# A nanobody against a porin domain from Hydrogenophilus

Our target is a porin domain-containing protein from Hydrogenophilus; the sequence shown may be one domain of it. Porins are barrel-shaped proteins that form channels in bacterial outer membranes.

Target sequence: MSVDDAGTMDAGGKKVEAGWSKAGDVRAWEVAAGFSPAEHWEIGVAWDREKDHASRERDRGGSLSVKWVPVQTDTGWSVGALFELGHRQWRSHATDEKDTYQTMSALGLATYRTNAHVIHLNVGVARDTQSDENTAVWGLGYEYELAETVALLAQYYGEEGSSPVRGVGVRWTVAEGMKVGVMVDRTTGRDRETAVALSWAWEF

The site lies mostly on neighbouring strands, with loops at its edges. It is rich in acid: Glu57, Asp59, Glu97, Asp99, Asp128 and Glu159. Among those charges sit two aromatics, Trp90 and Tyr101. So a binder meets negative charge and flat, greasy surface side by side.

The binder is a nanobody, numbered sequentially along the chain.

Starting nanobody: QVQLVETGGGLVQPGGSLRLSCTASGFTFDKRLVTWYRQAPGKQRELVAVIGSGNDKTNYTDSVRGRFTISRDNTKNMVYLQMNSLKPEDTAVYYCNVHRLESWGQGTQVTVSS

Predicted complex (target, then binder):
Amino acid sequence: MSVDDAGTMDAGGKKVEAGWSKAGDVRAWEVAAGFSPAEHWEIGVAWDREKDHASRERDRGGSLSVKWVPVQTDTGWSVGALFELGHRQWRSHATDEKDTYQTMSALGLATYRTNAHVIHLNVGVARDTQSDENTAVWGLGYEYELAETVALLAQYYGEEGSSPVRGVGVRWTVAEGMKVGVMVDRTTGRDRETAVALSWAWEF
Amino acid sequence: QVQLVETGGGLVQPGGSLRLSCTASGFTFDKRLVTWYRQAPGKQRELVAVIGSGNDKTNYTDSVRGRFTISRDNTKNMVYLQMNSLKPEDTAVYYCNVHRLESWGQGTQVTVSS
């Protein structure tokens, strides 16, 4: 899911994640690793690469994130924040031009859990060194526990100046601490575009 | 809410010149990369020229190098593409776009025909 949860691993917990996505001529890969040095805290690193095969442009980068969830419950509300810093490189293979830039974001996170239902809310801002303006970002996520190993997912998210995205998906627990998922996302509005994303995660 | 507007296209004979203009409503280019693309009928959209934060940070595809010049005027919030020595193979709809902006304008048609 593109909407973040207000939750961390137990202290000492570790995870690795991988993903792939396609939207039109754009393909992307991502990998991430994270650990919780203490209760309510999670630190992550990620690397991703996105390539538009039609225009021959590539955008890649690494990021460092910190998640803090001071209010974390198994039923009811959990509340936290997510901070991320990124270093990225854009390159055009058509002109051989390239550019590096930094990104940063801060999100407020909330998650409500009751029985088989989970609702996520994200609200925040993002900025990069290519602009003097902050961009508002937001997200709404929903999970339904269809079975102990299967969750149905829905999401609706966006950022200032762009059309919102809506999506549905499924997440399977395929082994202890190991999950796979698929999401199908579509932009709303006139320039509709469909994206498919595959994900894998292992918590140990 | 962000709208890119391309202007300056038209019909011209081979060897002629055109100057395209790009601006954005509700948005300032700042230091963002601005790219000109073109799309001929039945072909994929291709990148033509790119300009960074200033007029000295430009690059072009080989097919237009030496003939096209991209420039920007931040005081007017404008990006330009000067196209000289036009050839029939330059016929296309031309679009400007801003790096990491997920919005496209209608483009401007350039037709090079004798």

At the start, CDR1 Leu33 and CDR2 Val50 pack on target Trp90. CDR2 Asn59 hydrogen-bonds to the backbone of Thr95. In CDR3, His99 reaches Asp59 and Gln130, while Arg100 forms a salt bridge with Asp128. Framework Tyr37 hydrogen-bonds to Glu57.

A caution before we begin: structures and outcomes alike are computed, not measured, so treat every effect here as likely but unverified.

## Asp30Ser/Leu33Gly/Asn59Ser

Two swaps fall in CDR1 and one in CDR2. Asp30 sits near target Asp132 and Glu133, like charge facing like. Leu33 packs on Trp90 and Asp99. Asn59 packs on Thr95 and Glu97 as well as bonding to the Thr95 backbone.

As a result of Asp30Ser/Leu33Gly/Asn59Ser, affinity is predicted to decrease, and the starting design remains the incumbent. The model gives no reliable placement for the new residues. A likely contributor is Leu33Gly, since glycine has no side chain to cover Trp90.

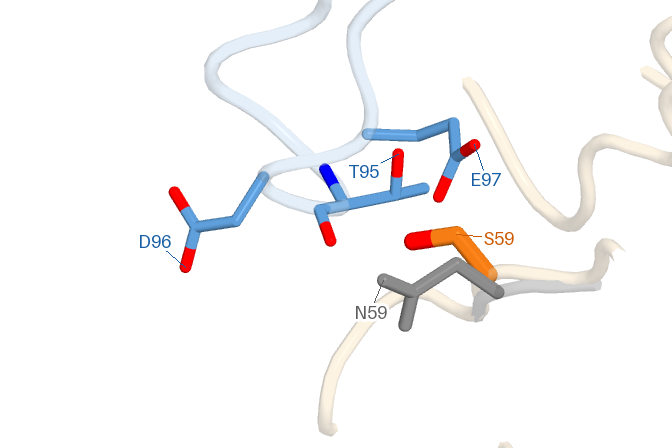
Asn59Ser, laid onto the earlier design's pose, near target Thr95, Asp96 and Glu97; the old side chain is gray, the new one orange and the target blue. In every panel, a dashed line is a polar contact in that particular model; the text follows the consensus of the predictions, so the two can differ.

## His99Tyr/Arg100Tyr

Now CDR3. His99 hydrogen-bonds to Asp59 and Gln130 and packs on Trp90 and Tyr101. Its neighbour Arg100 packs on Tyr101 and pairs with Asp128.

The His99Tyr/Arg100Tyr variant will presumably show weaker predicted binding than the incumbent, which stays. Its interface is not confidently resolved. Tyrosine can stack and hydrogen-bond, but it carries no positive charge to answer Asp128, which may be part of the cost.

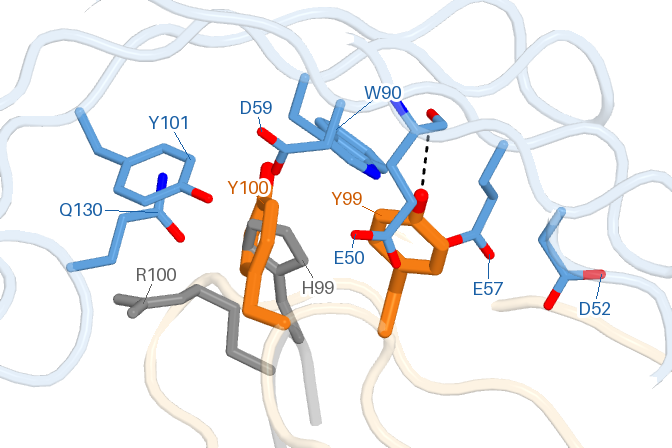
His99Tyr and Arg100Tyr, with target residues including Asp59, Trp90, Tyr101 and Gln130.

## Phe27Gln/Gly54Lys/Asp56Asn/Lys57Glu

One swap is in CDR1 and three are in CDR2. None of the four original residues makes a steady contact with the target.

Phe27Gln/Gly54Lys/Asp56Asn/Lys57Glu binding outlook: likely positive, and by a large margin. This variant becomes the incumbent. Lys54 now hydrogen-bonds to the backbone of Thr100, and Glu57 packs on Glu97 despite their matching charges. Gln27 and Asn56 still touch nothing steadily. Elsewhere, Ser53 gains hydrogen bonds to Asp99, and the backbones of Val2 and Gly161 pair up. The added polar contacts may explain the gain, though four swaps arrive together and none can claim it alone.

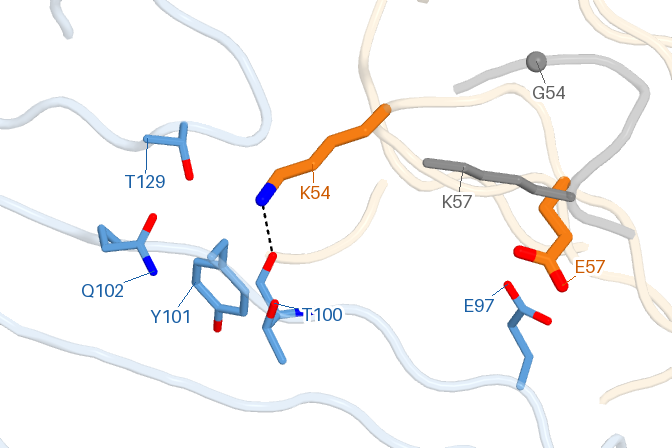
Lys57Glu and Gly54Lys, with target residues including Glu97, Thr100 and Tyr101.

## Arg32Asn/Thr35Pro/Ser53Gly/Glu102Ile

In the incumbent, CDR1 Arg32 packs on Ser131 and Thr35 on Trp90. CDR2 Ser53 hydrogen-bonds to Asp99 and packs on Gln130. CDR3 Glu102 contacts Ser162 through its backbone, not its side chain.

If I had to sum up Arg32Asn/Thr35Pro/Ser53Gly/Glu102Ile in a word, it'd be worse, and the prediction makes it much worse. The incumbent stays. No trustworthy pose emerges. Proline is a rigid residue, so Thr35Pro may disturb the chain beside Trp90, but the four swaps can't be separated.

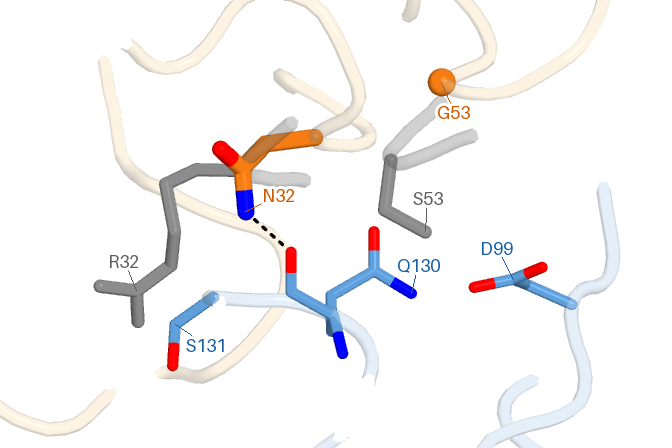
Arg32Asn and Ser53Gly, near target Asp99, Gln130 and Ser131.

## Gly52Leu/His99Leu

CDR2 Gly52 only grazes Asp99. His99 still has its hydrogen bonds to Asp59 and Gln130 and its packing on Trp90 and Tyr101.

Should the binder carry Gly52Leu/His99Leu, its affinity for the target is expected to hold about steady. The variant is not carried forward. Leu99 packs on Trp90, Tyr101 and Gln130, while Leu52 packs on Glu97. Leu33's backbone and Ser53 each gain a hydrogen bond to Gln130, but Ser53 and Glu57 lose some packing. Greasy contact seems to offset the lost histidine bonds.

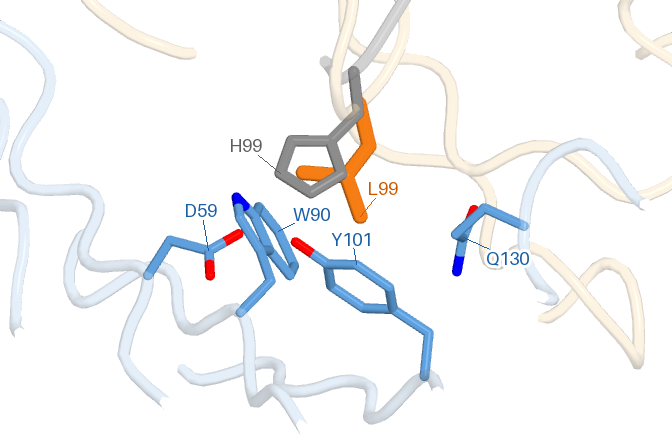
His99Leu, near target Asp59, Trp90, Tyr101 and Gln130.

## Asn59Gln/Arg100Met/Glu102Asp

Asn59 now hydrogen-bonds to Glu97 as well as the Thr95 backbone. Arg100 keeps its salt bridge with Asp128, and Glu102 its backbone bond to Ser162.

As a result of Asn59Gln/Arg100Met/Glu102Asp, affinity is predicted to decrease sharply. The incumbent stays, and the new contacts are too uncertain to read. Methionine can still pack on Tyr101, but it is uncharged, so losing the partner for Asp128 is a plausible part of the damage.

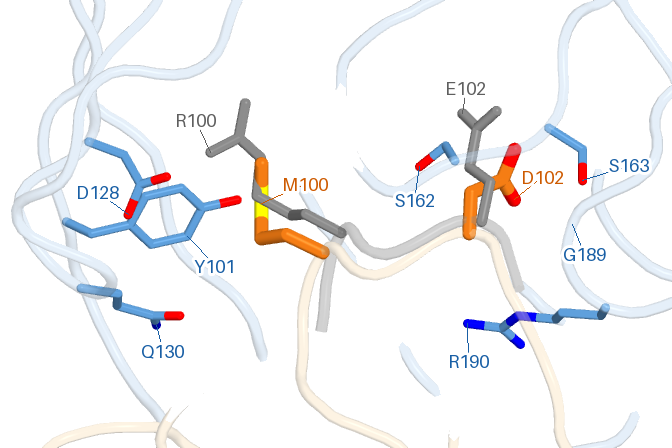
Arg100Met and Glu102Asp, with target residues including Tyr101, Asp128 and Ser162.

## Lys54Tyr/Asn59His/Glu102Gln

Here the swaps touch Lys54, with its bond to the Thr100 backbone; Asn59, with its bonds to Glu97 and the Thr95 backbone; and Glu102, with its backbone bond to Ser162.

The Lys54Tyr/Asn59His/Glu102Gln variant will presumably show far weaker predicted binding than the incumbent, which we keep. The modelled interface is unsettled. Tyrosine gives up lysine's positive charge on an acidic surface, which may hurt, but nothing here isolates that swap.

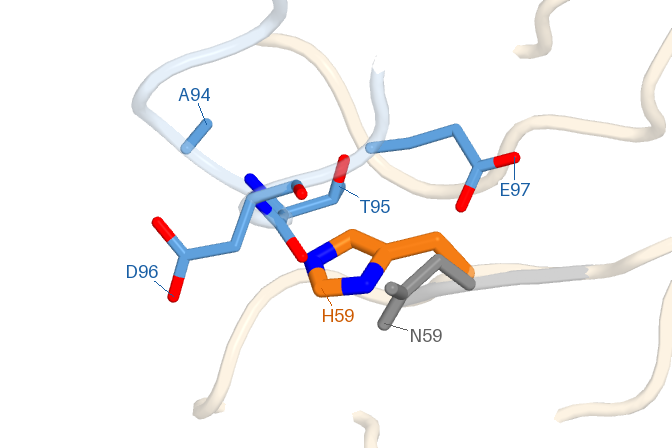
Asn59His, laid onto the earlier design's pose, near target Ala94, Thr95, Asp96 and Glu97.

## Leu33Glu/Gly52Lys/Glu57Asp/Leu101Phe

Leu33 packs on Trp90 and Asp99, and Gly52 brushes Asp99. Glu57 packs on Glu97, like charge against like. CDR3 Leu101 packs on Gly161.

Leu33Glu/Gly52Lys/Glu57Asp/Leu101Phe binding outlook: likely negative, and strongly so. The incumbent stands, and the model can't place the new side chains with confidence. The likeliest problem is Leu33Glu, which trades a greasy side chain for a negative one close to Asp99.

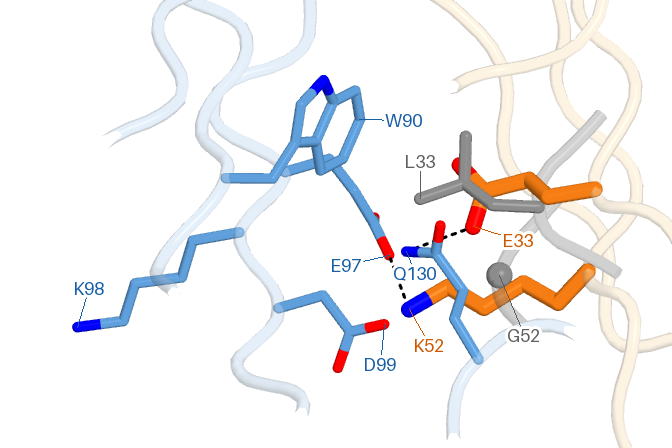
Leu33Glu and Gly52Lys, with target residues including Trp90, Glu97, Asp99 and Gln130.

## Lys31Thr/Thr35Ser/Val50Phe

CDR1 Lys31 lightly touches Gln130, Ser131 and Asp132. Thr35 packs on Trp90. Val50, in CDR2, packs on Trp90 and Glu97.

If I had to sum up Lys31Thr/Thr35Ser/Val50Phe in a word, it'd be worse, again by a wide predicted margin. The incumbent holds its place. There is no dependable pose to inspect. Phenylalanine is much larger than valine, so it may simply not fit beside Trp90.

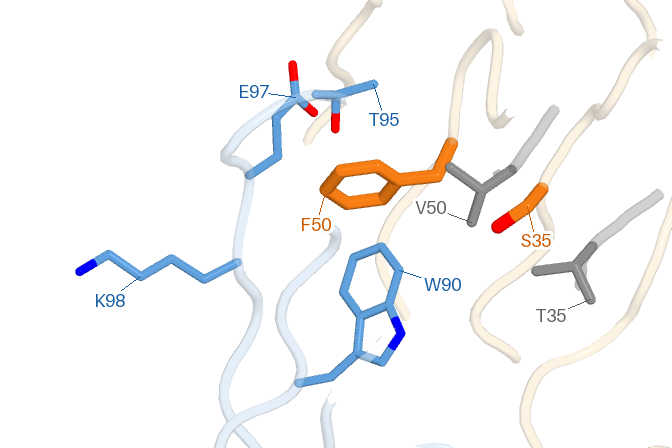
Val50Phe and Thr35Ser, near target Trp90, Thr95, Glu97 and Lys98.

## Val50Ile/Gly52Ser/Lys54Arg/Arg100Lys

These swaps look gentle. Val50 packs on Trp90 and Glu97, Gly52 skims Asp99, Lys54 bonds to the Thr100 backbone, and Arg100 pairs with Asp128. Both charged positions keep their positive charge.

Should the binder carry Val50Ile/Gly52Ser/Lys54Arg/Arg100Lys, its affinity for the target is predicted to fall a long way. The incumbent remains. With no clear picture of the new contacts, the size of the drop goes unexplained. Keeping the charge, at least, is not enough to rescue this combination.

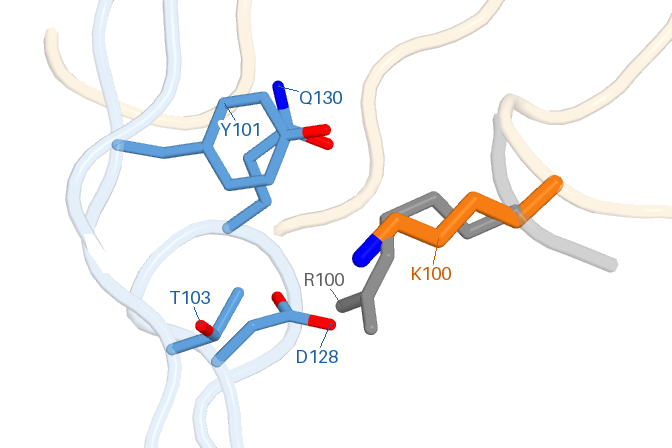
Arg100Lys, near target Tyr101, Thr103, Asp128 and Gln130.

## Glu57Ser/Glu102Lys

Glu57 packs on Glu97 despite the shared charge, and Glu102 bonds to Ser162 through its backbone. On charge alone, both swaps look attractive: one removes a negative group, and the other adds a positive one near acid.

As a result of Glu57Ser/Glu102Lys, affinity is nevertheless predicted to decrease greatly, and the incumbent stays. The new interface isn't resolved, so the contacts can't tell us why. Simple charge counting misses something here.

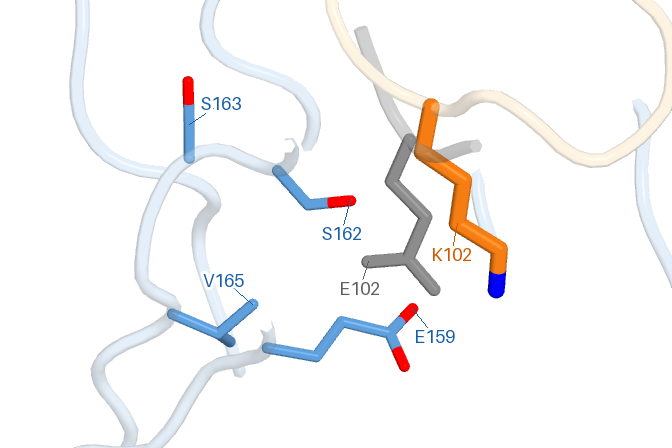
Glu102Lys, near target Glu159, Ser162, Ser163 and Val165.

## Gly52Leu/His99Leu/Glu102Arg

We return to the Gly52Leu/His99Leu pair and add a third swap. The old contacts are Gly52 grazing Asp99, His99 bonding to Asp59 and Gln130 while packing on Trp90 and Tyr101, and Glu102's backbone bond to Ser162.

The Gly52Leu/His99Leu/Glu102Arg variant will presumably show stronger predicted binding than the incumbent, and it takes over that role. The leucines settle as before, on Glu97 and around Trp90, Tyr101 and Gln130. Arg102 exchanges the Ser162 bond for a salt bridge with Glu159. Since the leucine pair alone comes out about level, the gain points to Glu102Arg in this setting, probably through that pairing of opposite charges.

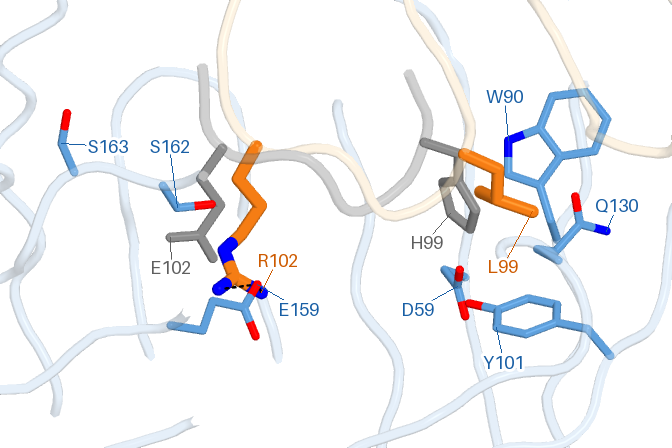
His99Leu and Glu102Arg, with target residues including Trp90, Tyr101, Gln130 and Glu159.

## Val50Glu/Ser53Thr/Glu57Tyr/Leu99Asn

Val50 packs on Trp90, Thr95 and Glu97. Ser53 hydrogen-bonds to Asp99 and Gln130, and Glu57 sits close to Glu97. Leu99 packs on Trp90, Tyr101 and Gln130.

Val50Glu/Ser53Thr/Glu57Tyr/Leu99Asn binding outlook: likely negative, by a large margin. The incumbent stays, and the model offers no firm binding mode. Two greasy residues beside Trp90 become polar, and Glu50 adds negative charge near Glu97. Either could contribute.

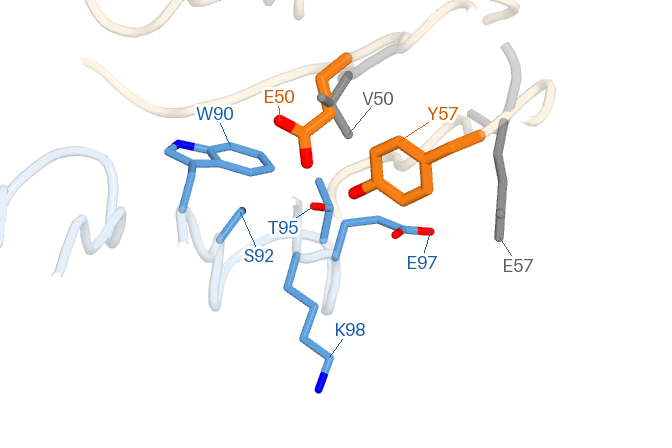
Val50Glu and Glu57Tyr, laid onto the earlier design's pose, with target residues including Trp90, Thr95 and Glu97.

## Leu52Ser/Leu99Ile/Arg102Gly

Leu52 packs on Glu97, Leu99 covers Trp90, Tyr101 and Gln130, and Arg102 holds its salt bridge with Glu159.

If I had to sum up Leu52Ser/Leu99Ile/Arg102Gly in a word, it'd be worse, with a large predicted loss. The incumbent stays. This time the contacts are readable. Ile99 keeps all three of leucine's partners, Ser52 only skims Glu97 and Asp99, and Gly102 touches nothing steadily. Thr35 gains packing on Trp90, while Tyr37 loses Ser55. The missing salt bridge and thinner contact at position 52 are the likely causes.

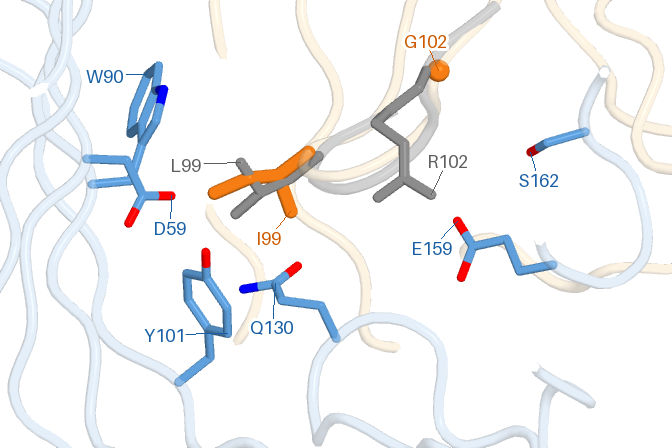
Leu99Ile and Arg102Gly, with target residues including Trp90, Tyr101, Gln130 and Glu159.

## Gln27Phe/Ser53Gly

Gln27 lightly touches Glu133, and its swap restores the starting residue. Ser53 hydrogen-bonds to Asp99 and Gln130.

Should the binder carry Gln27Phe/Ser53Gly, its affinity for the target is predicted to rise, and this variant becomes the incumbent. Neither new residue makes a steady contact, and Ser53's hydrogen bonds disappear. Leu52 does gain packing on Asp99, but that hardly accounts for the improvement. The contacts leave this one largely unexplained.

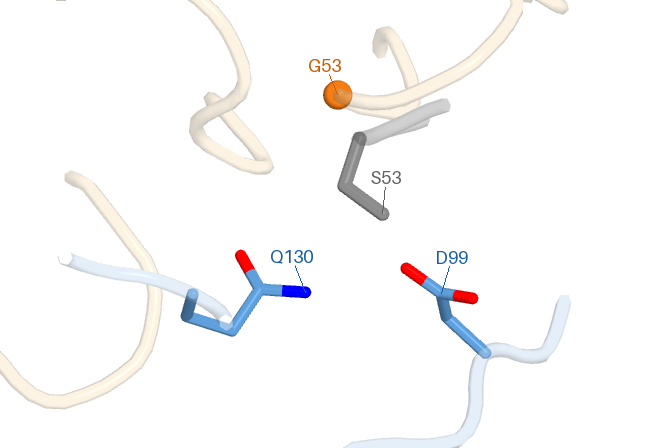
Ser53Gly, near target Asp99 and Gln130.

## Leu52Gly/Glu57Lys/Arg102Glu

All three swaps restore starting residues. Leu52 packs on Glu97 and Asp99, Glu57 lies near Glu97, and Arg102 now only lightly touches Glu159.

As a result of Leu52Gly/Glu57Lys/Arg102Glu, affinity is predicted to decrease severely. The incumbent stays, without a clear pose for the variant. Glycine removes Leu52's packing, and Glu102 puts negative charge near Glu159, so both may matter.

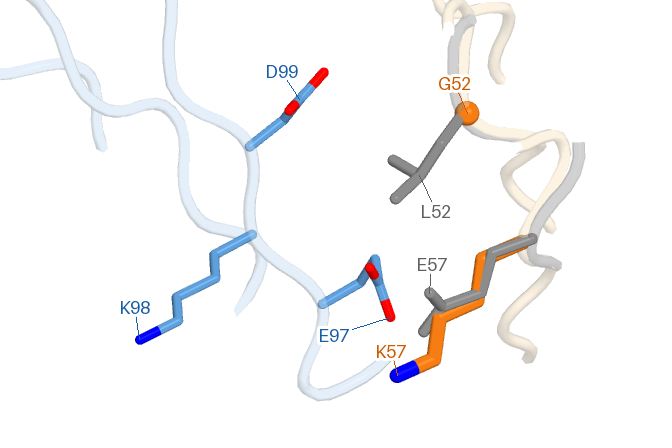
Leu52Gly and Glu57Lys, laid onto the earlier design's pose, near target Glu97, Lys98 and Asp99.

## Val50Pro/Leu99Val

Val50 packs on Trp90, Thr95 and Glu97, and Leu99 on Trp90, Tyr101 and Gln130.

The Val50Pro/Leu99Val variant will presumably show far weaker predicted binding than the incumbent, which keeps its place. Pro50 retains all of valine's partners, but Val99 reaches only Trp90. Leu33 also loses Asp99 and its backbone bond to Gln130, while Lys31, Arg32 and Glu57 pick up new contacts that don't seem to make up for it. Valine's shorter side chain probably leaves part of the surface uncovered.

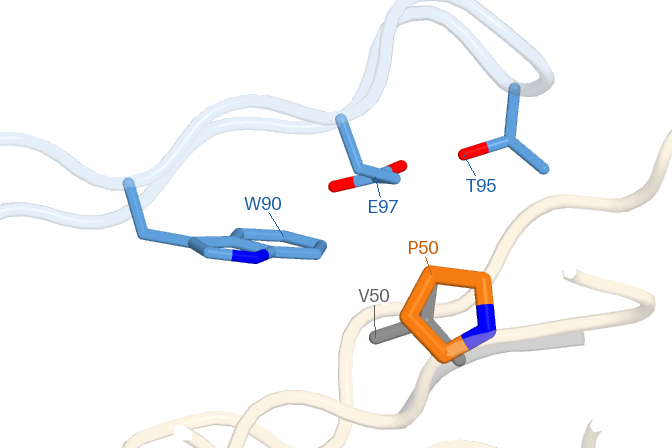
Val50Pro, near target Trp90, Thr95 and Glu97.

## The best design

The overall best is the Gln27Phe/Ser53Gly variant, predicted to bind far better than the starting nanobody.

Final nanobody: QVQLVETGGGLVQPGGSLRLSCTASGFTFDKRLVTWYRQAPGKQRELVAVILGKNNETNYTDSVRGRFTISRDNTKNMVYLQMNSLKPEDTAVYYCNVLRLRSWGQGTQVTVSS

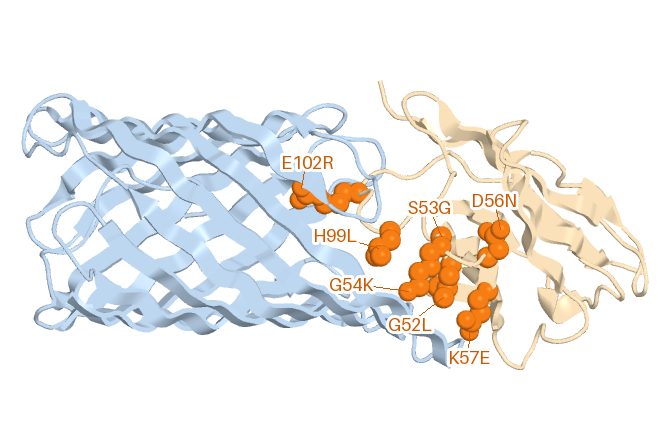
The whole final complex, with the target pale blue, the binder pale orange, and side chains that differ from the start as orange spheres.

## What this target wants from a binder

The predictions favor a greasy centre over Trp90 and Tyr101, built from Leu33, Val50 and Leu99. Every replacement tried at Val50 loses, whether larger, charged or rigid, though always alongside other swaps. At position 99, leucine roughly matches histidine when Leu52 comes with it. Isoleucine keeps the same contacts yet appears only in a losing combination, so contact lists don't tell the whole story.

Around that centre, the site favors well-placed polar and positive groups. Asn59 answers Thr95 and Glu97, and serine, glutamine and histidine all appear there only in losing variants. Arg100 answers Asp128, and even lysine sits in a losing set. Arg102 has the cleanest support, because adding it to the leucine pair turns a level result into a better one. Lys54 arrives with a large gain, but shares it with three other swaps.

Some positions resist simple rules. Glu57 sits beside Glu97, yet every variant that replaces it after its arrival does worse. Gly53 comes with an improvement despite the lost hydrogen bonds, although it shares that result with Phe27 and also appears in an earlier losing set.

What to avoid, then, is new negative charge near Asp99, Glu97 or Glu159, loss of the greasy cover on Trp90, and the assumption that any positive residue will do. On this surface, the predictions reward charge in the right place more than charge in quantity.